Student: A tryptophan sits in a loop at the binding site of this target, a PTS EIIB type-3 domain-containing protein from Thermoactinomycetaceae. What does the surface around it ask of a 90-residue minibinder?

The target sequence: MNHTIRLLVICSWGATSSVLCQKINEAASQKGMALTAKAVGVKDWREHLESADLVMIEPQISHLRNEIEPVAKAHRKPFAQVDPVAFATMNGDQLLKQAASLLSTPRSLHRTE

The starting binder: SREVEEAKKIIKSTADWLREMGKVILERLAAGADKGDLLQMVASLHMLLEDYYNGVRAEFGDEPEVMKQLEDVYKELLAMFAELYRKIRQ

Structure prediction before any mutation:
Amino acid sequence: MNHTIRLLVICSWGATSSVLCQKINEAASQKGMALTAKAVGVKDWREHLESADLVMIEPQISHLRNEIEPVAKAHRKPFAQVDPVAFATMNGDQLLKQAASLLSTPRSLHRTE
Amino acid sequence: SREVEEAKKIIKSTADWLREMGKVILERLAAGADKGDLLQMVASLHMLLEDYYNGVRAEFGDEPEVMKQLEDVYKELLAMFAELYRKIRQ
Repeated sequence: MNHTIRLLVICSWGATSSVLCQKINEAASQKGMALTAKAVGVKDWREHLESADLVMIEPQISHLRNEIEPVAKAHRKPFAQVDPVAFATMNGDQLLKQAASLLSTPRSLHRTE
Repeated sequence: SREVEEAKKIIKSTADWLREMGKVILERLAAGADKGDLLQMVASLHMLLEDYYNGVRAEFGDEPEVMKQLEDVYKELLAMFAELYRKIRQ
């Protein structure tokens, strides 16, 4: 990939996750990784999905996984739930590692496309 | 309305997550984890609850059903955090 990797974090309200995304972005910068994280709310995620390279949902909206995950997979976007403990501690390094691991997973196992 | 019902589900899911984190903290305390690290984790969760409370109130402050649920959860979780602080500091 010749562009910055775009992580979409879907949240209940964007304000809380903006701090988390800042910590992920700081961790990426410190490691020289071309990744940027952006938080969007539950009402707006559909319109941001196409421009994203991978998608995560916050623990607060885990009940929406059954709605969001199939749509992300149909768009060939790797999907995971943000690690609940990493979110609780605002651990940007751990979440960056989670995002990197998701990108390394063979895509042929996610859907037949 | 659909927005009100979704807000109530999100409040429930948030409360469930915070309760689970409280259990994780107690499990780690029992396993001998560093008390300073555990206090930091409680402080982080407390600040997240306060920010979340303010965010929901700003969005749904005129919705009695949402505010009733939010206030009940907030009171419960503040009591949980107080108990966590007490247990860690023993």

Tutor: Each round compares a variant with the parent sequence, the best design so far. Swapped residues are always the binder's, and the partners they touch are the target's. Every structure and binding effect here is computed, not measured.

Student: The opening round puts leucine in place of Lys9, tyrosine in place of Ser13 and isoleucine in place of Trp17, all on helix 1. Lys9 touches His63, Ser13 hydrogen-bonds to Pro59, Gln60 and Ser62, and Trp17 lies against Pro59, Gln60, Phe87 and Ala88 while bonding to Pro84's backbone. Is the predicted effect on affinity positive, negative or null?

Tutor: Strongly negative. Leucine still meets His63, but tyrosine loses serine's hydrogen bonds and isoleucine reaches only Pro59 and Gln60. Either loss could matter.

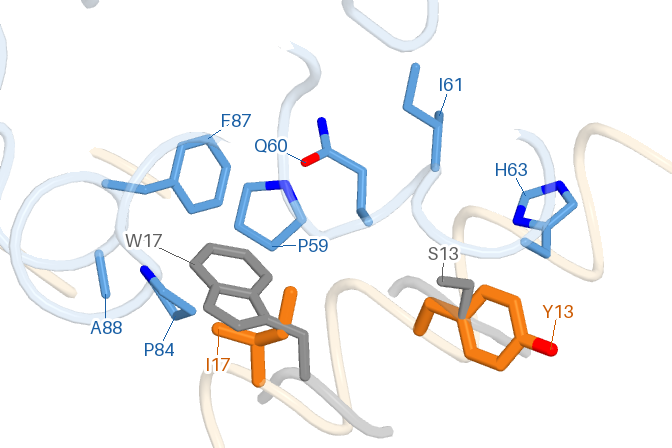
Isoleucine in place of Trp17 and tyrosine in place of Ser13, with old side chains gray, new ones orange, and target residues, including Gln60 and Phe87, blue. These views use one predicted model apiece and draw its polar contacts as dashes; the description keeps to bonds found in a majority of the models.

Student: On helix 2, Ser44 hydrogen-bonds to Ala88's backbone. True or false: alanine in its place would boost predicted affinity.

Tutor: False; it goes down. Alanine only grazes Ala88, and probably offers nothing to offset the missing hydroxyl.

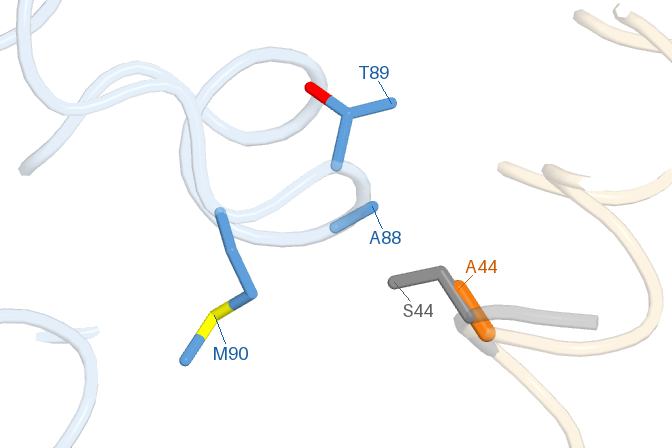
Alanine in place of Ser44, beside target Ala88, Thr89 and Met90.

Student: Arg28, on helix 1, just brushes Val85. With phenylalanine in its place, is the modelled binder stronger or weaker?

Tutor: Much weaker. The ring finds no lasting partner, and binder Ser44 loses its bond to Ala88. These contacts hardly explain so large a drop.

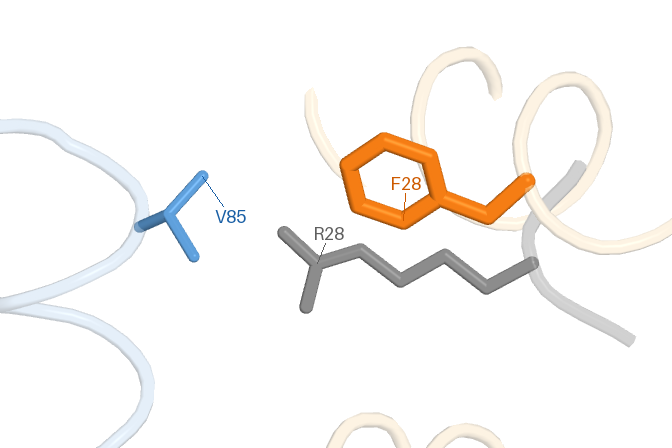
Phenylalanine in place of Arg28, with target Val85.

Student: Take histidine in place of Ser13, isoleucine in place of Arg28 and arginine in place of Phe60, a helix 2 residue resting on the target's loop tryptophan, Trp13. Would that disrupt binding?

Tutor: Yes, predicted binding suffers badly. The binder has no reliable placement, so its contacts cannot tell us which swap is responsible.

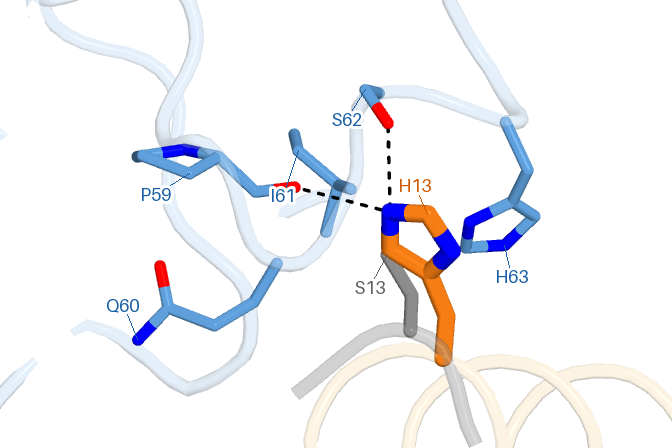
Histidine in place of Ser13, with target Pro59 through His63.

Student: What is the effect of asparagine in place of Ser44, the residue bonded to Ala88?

Tutor: About null in the prediction, so the parent sequence stays. Asparagine skims Ala88 and Thr89, while binder Leu48 leaves Ala88. Serine's hydrogen bond seems dispensable here.

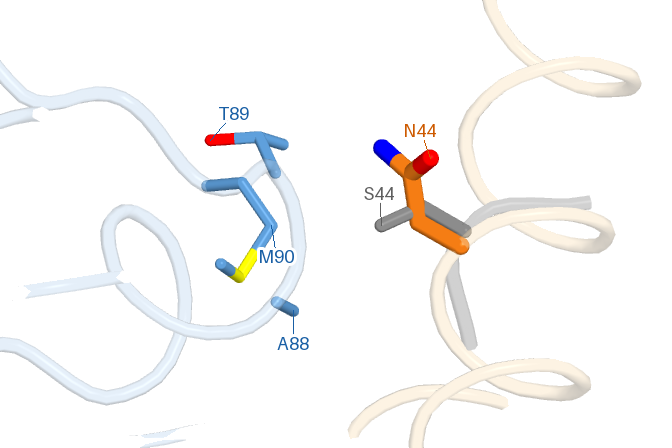
Asparagine in place of Ser44, beside target Ala88, Thr89 and Met90.

Student: Val56, on helix 2, leans on target Trp13. True or false: tryptophan in its place would raise affinity.

Tutor: False; computed affinity falls. The ring still meets Trp13, but binder Ile10 loses Val42, and binder Ser13 trades its bonds to Gln60 and Ser62 for His63. The added bulk may shift helix 1 on the target.

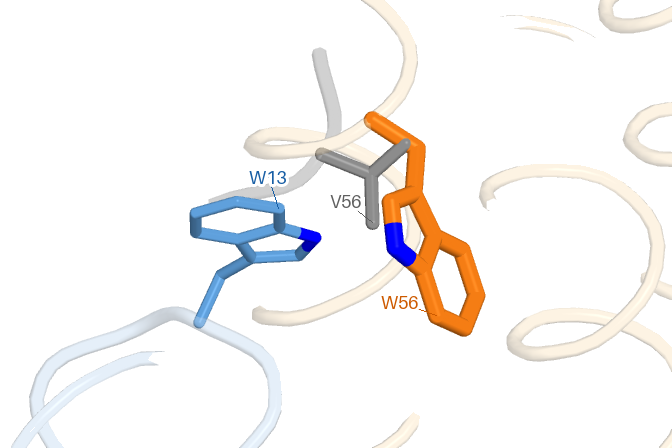
Tryptophan in place of Val56, beside target Trp13.

Student: Does phenylalanine in place of Ser13, which bonds to Pro59, Gln60 and Ser62, make a stronger binder or a weaker one?

Tutor: A far weaker one, as modelled. Phenylalanine rests on His63 and cannot make those hydrogen bonds. Every ring tried here accompanies a large loss, suggesting little room beside this target loop.

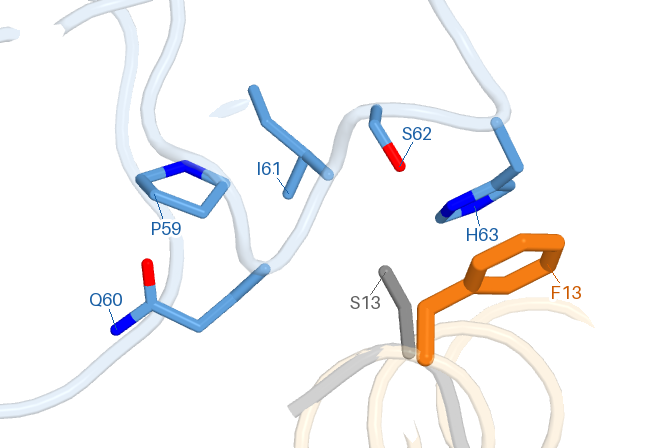
Phenylalanine in place of Ser13, with target Pro59 through His63.

Student: Would methionine in place of Ser44, Ala88's hydrogen-bond partner, disrupt binding?

Tutor: No, predicted binding looks undisturbed, though the swap is not kept. Methionine reaches Met90, and that nonpolar contact may repay the lost bond in a way the short alanine cannot.

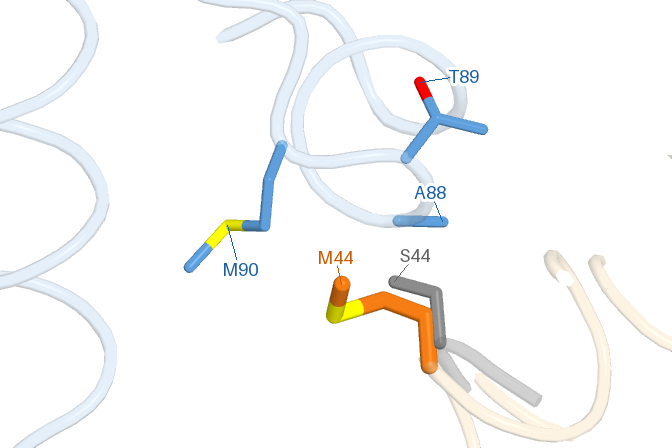
Methionine in place of Ser44, beside target Ala88, Thr89 and Met90.

Student: Next come aspartate in place of Glu6, arginine in place of Lys9 and leucine in place of Glu59. On helix 1, Glu6 bonds to His63 and touches Leu64, and Lys9 lies on His63; on helix 2, Glu59 grazes Trp13. Positive, negative or null?

Tutor: The prediction is strongly negative. Arginine keeps His63 and leucine settles on Trp13, but aspartate holds nothing steadily, perhaps being too short. Binder Ile10 also loses Val42, and binder Ser13 turns from Gln60 and Ser62 to His63. No single swap can be blamed.

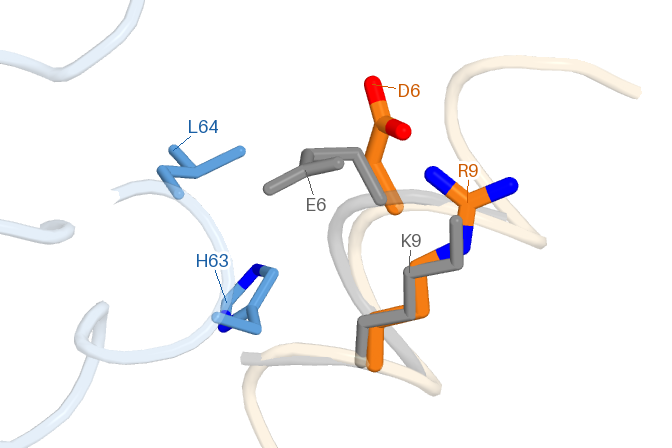
Aspartate in place of Glu6 and arginine in place of Lys9, with target His63 and Leu64.

Student: Leu45, on helix 2, sits against Ala88. True or false: phenylalanine in its place would improve affinity.

Tutor: False; expected affinity drops. The ring still touches Ala88, but neighbouring binder Ser44 loses its bond there, possibly through crowding.

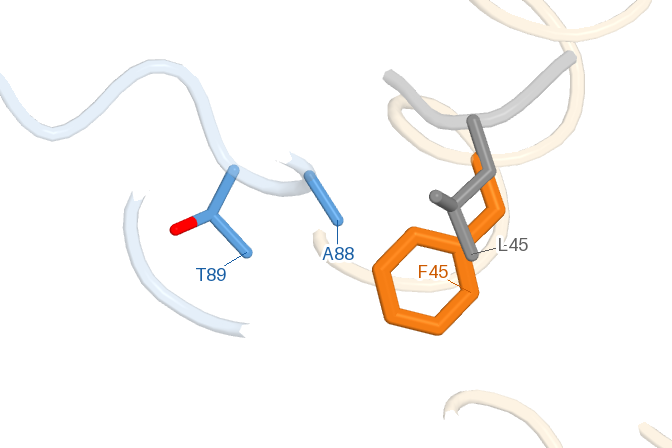
Phenylalanine in place of Leu45, beside target Ala88 and Thr89.

Student: Met21, on helix 1, covers Pro84, Val85 and Ala88. Is the binder stronger or weaker with glutamine in its place?

Tutor: Far weaker by prediction, with no trustworthy bound arrangement. Glutamine is similar in length, but its polar amide probably suits this nonpolar patch poorly.

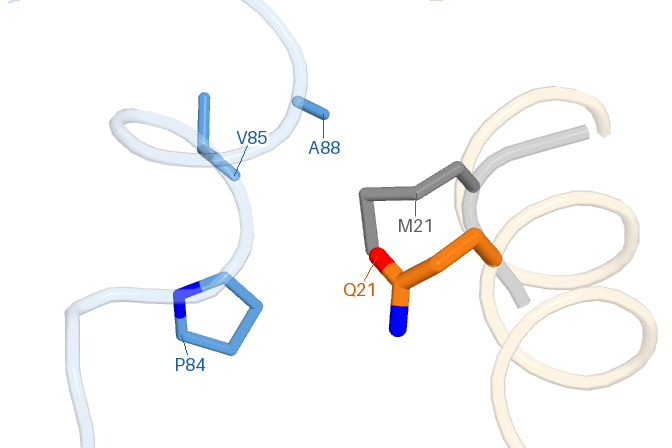
Glutamine in place of Met21, with target Pro84, Val85 and Ala88.

Student: Ile10, on helix 1, nestles among Ser12, Trp13, Val42, Ile61 and His63. Would aspartate in its place disrupt binding?

Tutor: Yes, modelled binding weakens. Aspartate bonds to Ser12 and keeps Trp13 and His63, but loses Val42 and Ile61. The new bond likely cannot pay for partly burying a charge.

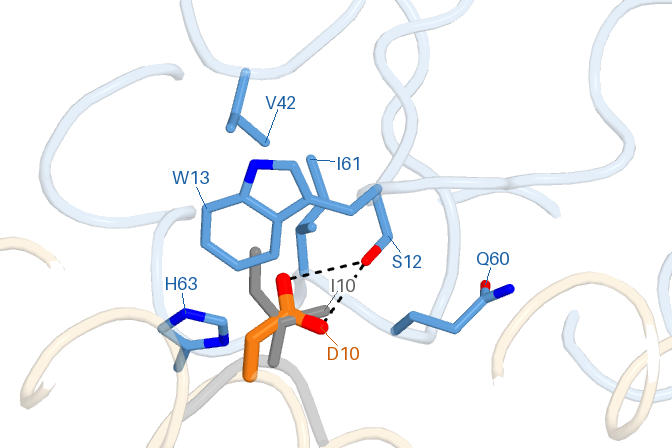
Aspartate in place of Ile10, with target Ser12, Trp13, Val42, Ile61 and His63.

Student: Trp17 spans the gap from Pro59 and Gln60 to Pro84, Phe87 and Ala88. What is the effect of leucine in its place?

Tutor: Negative, as computed. Leucine retains only Phe87, which binder Leu48 now touches too, and binder Ser13 and Ser44 lose hydrogen bonds. It seems too small to bridge the gap, and its side chain cannot bond to Pro84.

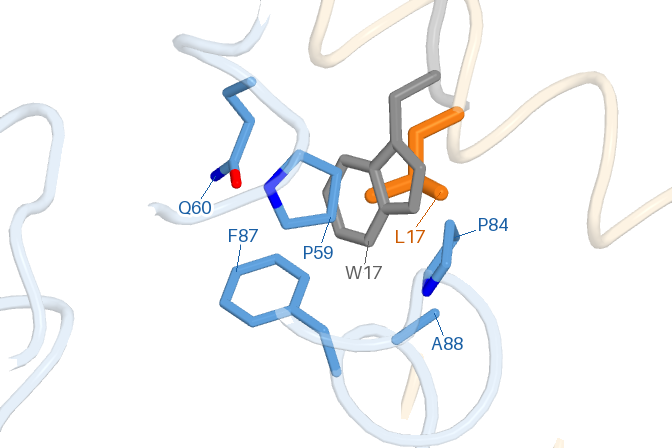
Leucine in place of Trp17, with target Pro59, Gln60, Pro84, Phe87 and Ala88.

Student: True or false: tyrosine in place of Trp17, in that same gap, would boost affinity.

Tutor: True, predicted affinity goes up, and this becomes the parent sequence. Tyrosine lies against Pro59, Pro84 and Phe87 and bonds to the backbones of Pro84 and Ala88. Binder Leu48 moves from Ala88 to Phe87, while binder Ser13 and Ser44 give up their bonds to Ser62 and Ala88, respectively. A ring tipped with a hydroxyl apparently both fills the gap and satisfies the backbone lining it.

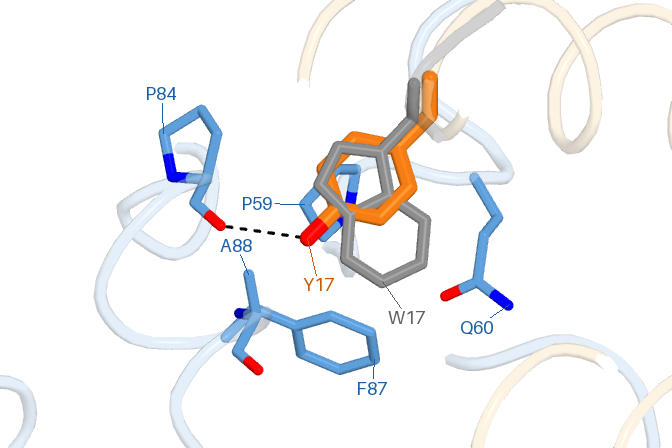
Tyrosine in place of Trp17, with target Pro59, Gln60, Pro84, Phe87 and Ala88.

Student: Tyr52, on helix 2, rests on target Trp13. With leucine in its place, is the binder stronger or weaker than the new parent sequence?

Tutor: Stronger in the prediction, so the swap is carried forward. Leucine keeps Trp13, binder Glu59 gains a salt bridge with Lys43, and binder Ile10 loses Ile61. The smaller side chain may let the helix settle more comfortably.

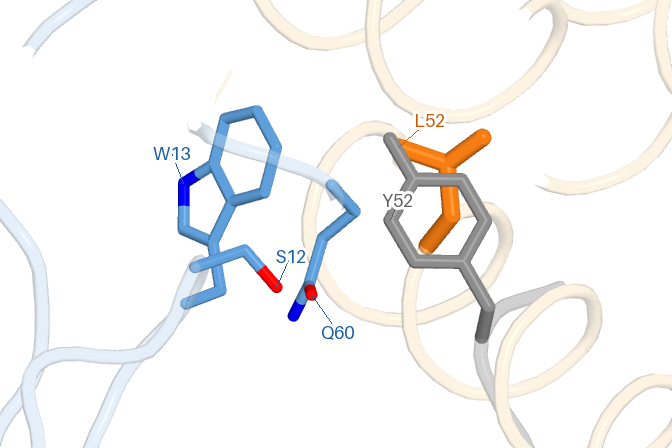
Leucine in place of Tyr52, with target Ser12, Trp13 and Gln60.

Student: Now take glycine in place of Ser13, asparagine in place of Ser44 and threonine in place of Val56. In this parent sequence, Ser13 bonds to Gln60's backbone and touches His63, Ser44 meets Met90, and Val56 meets Trp13. Would these disrupt binding?

Tutor: No, they enhance predicted binding, and all are kept. Asparagine bonds to Ala88's backbone while retaining Met90. Glycine only brushes Gln60, threonine scarcely reaches Trp13, and binder Ile10 loses His63. The new bond or reduced crowding may help, but asparagine alone is neutral in the starting binder, so the credit cannot be assigned.

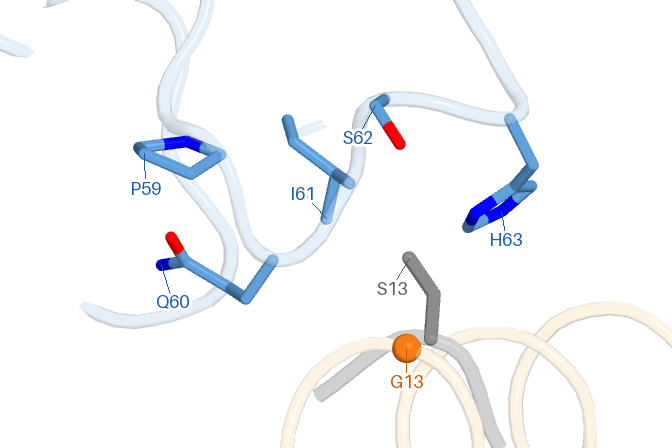
Glycine in place of Ser13, with target Pro59 through His63.

Student: Asp51, on helix 2, touches Ala15 and bonds to the backbones of Ala15 and Thr16 and to Thr16's side chain. Is the effect of glutamate in its place positive, negative or null?

Tutor: Essentially null as modelled, so aspartate stays. Glutamate preserves those bonds and adds packing against Trp13 and Thr16, but binder Asn44 loses Met90 and binder Met47 loses Val19. The shared carboxylate probably matters more than its reach.

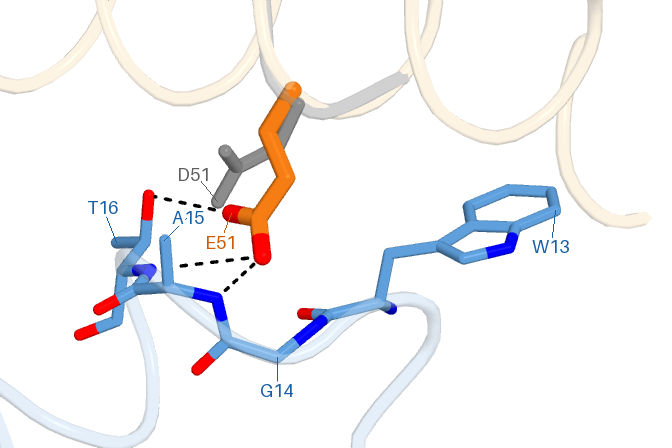
Glutamate in place of Asp51, with target Trp13 through Thr16.

Student: Which design is best overall?

Tutor: The one carrying Gly13, Tyr17, Asn44, Leu52 and Thr56. It is predicted to bind far better than the start, with a confidently modelled interface.

Its sequence: SREVEEAKKIIKGTADYLREMGKVILERLAAGADKGDLLQMVANLHMLLEDLYNGTRAEFGDEPEVMKQLEDVYKELLAMFAELYRKIRQ

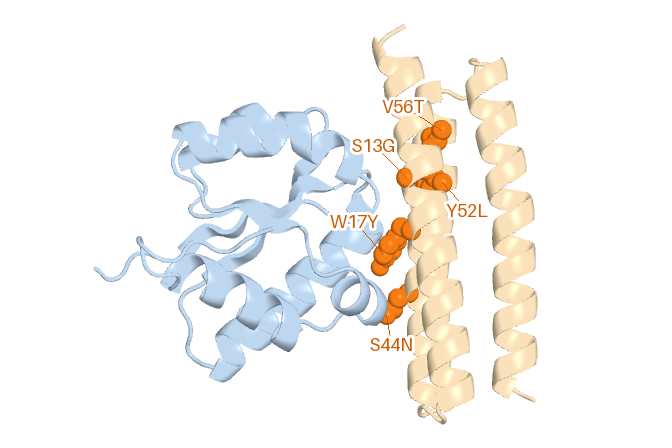
The final complex, with the target pale blue, the binder pale orange and side chains that differ from the start as orange spheres.

Student: So what does this target want from a binder?

Tutor: On helix 1, the predictions favor an aromatic hydrogen-bond donor at position 17, preferably tyrosine, bridging target Pro59 and the helix bearing Pro84 and Phe87. They favor nonpolar side chains on either side of it, Ile10 against Val42 and Met21 over Pro84, Val85 and Ala88. Binder position 13 does best small, and Glu6 and Lys9 remain as partners for His63, although neither is tested alone.

On helix 2, they favor leucine over tyrosine at 52, against target Trp13, and accept either acidic residue at 51, bonding to Ala15 and Thr16. Binder position 44 takes serine, asparagine or methionine more readily than alanine.

They disfavor rings at binder position 13, phenylalanine at 28 or 45, tryptophan at 56 and shorter aliphatic residues at 17, as well as a charge at 10 or an amide at 21, where the target offers nonpolar surface.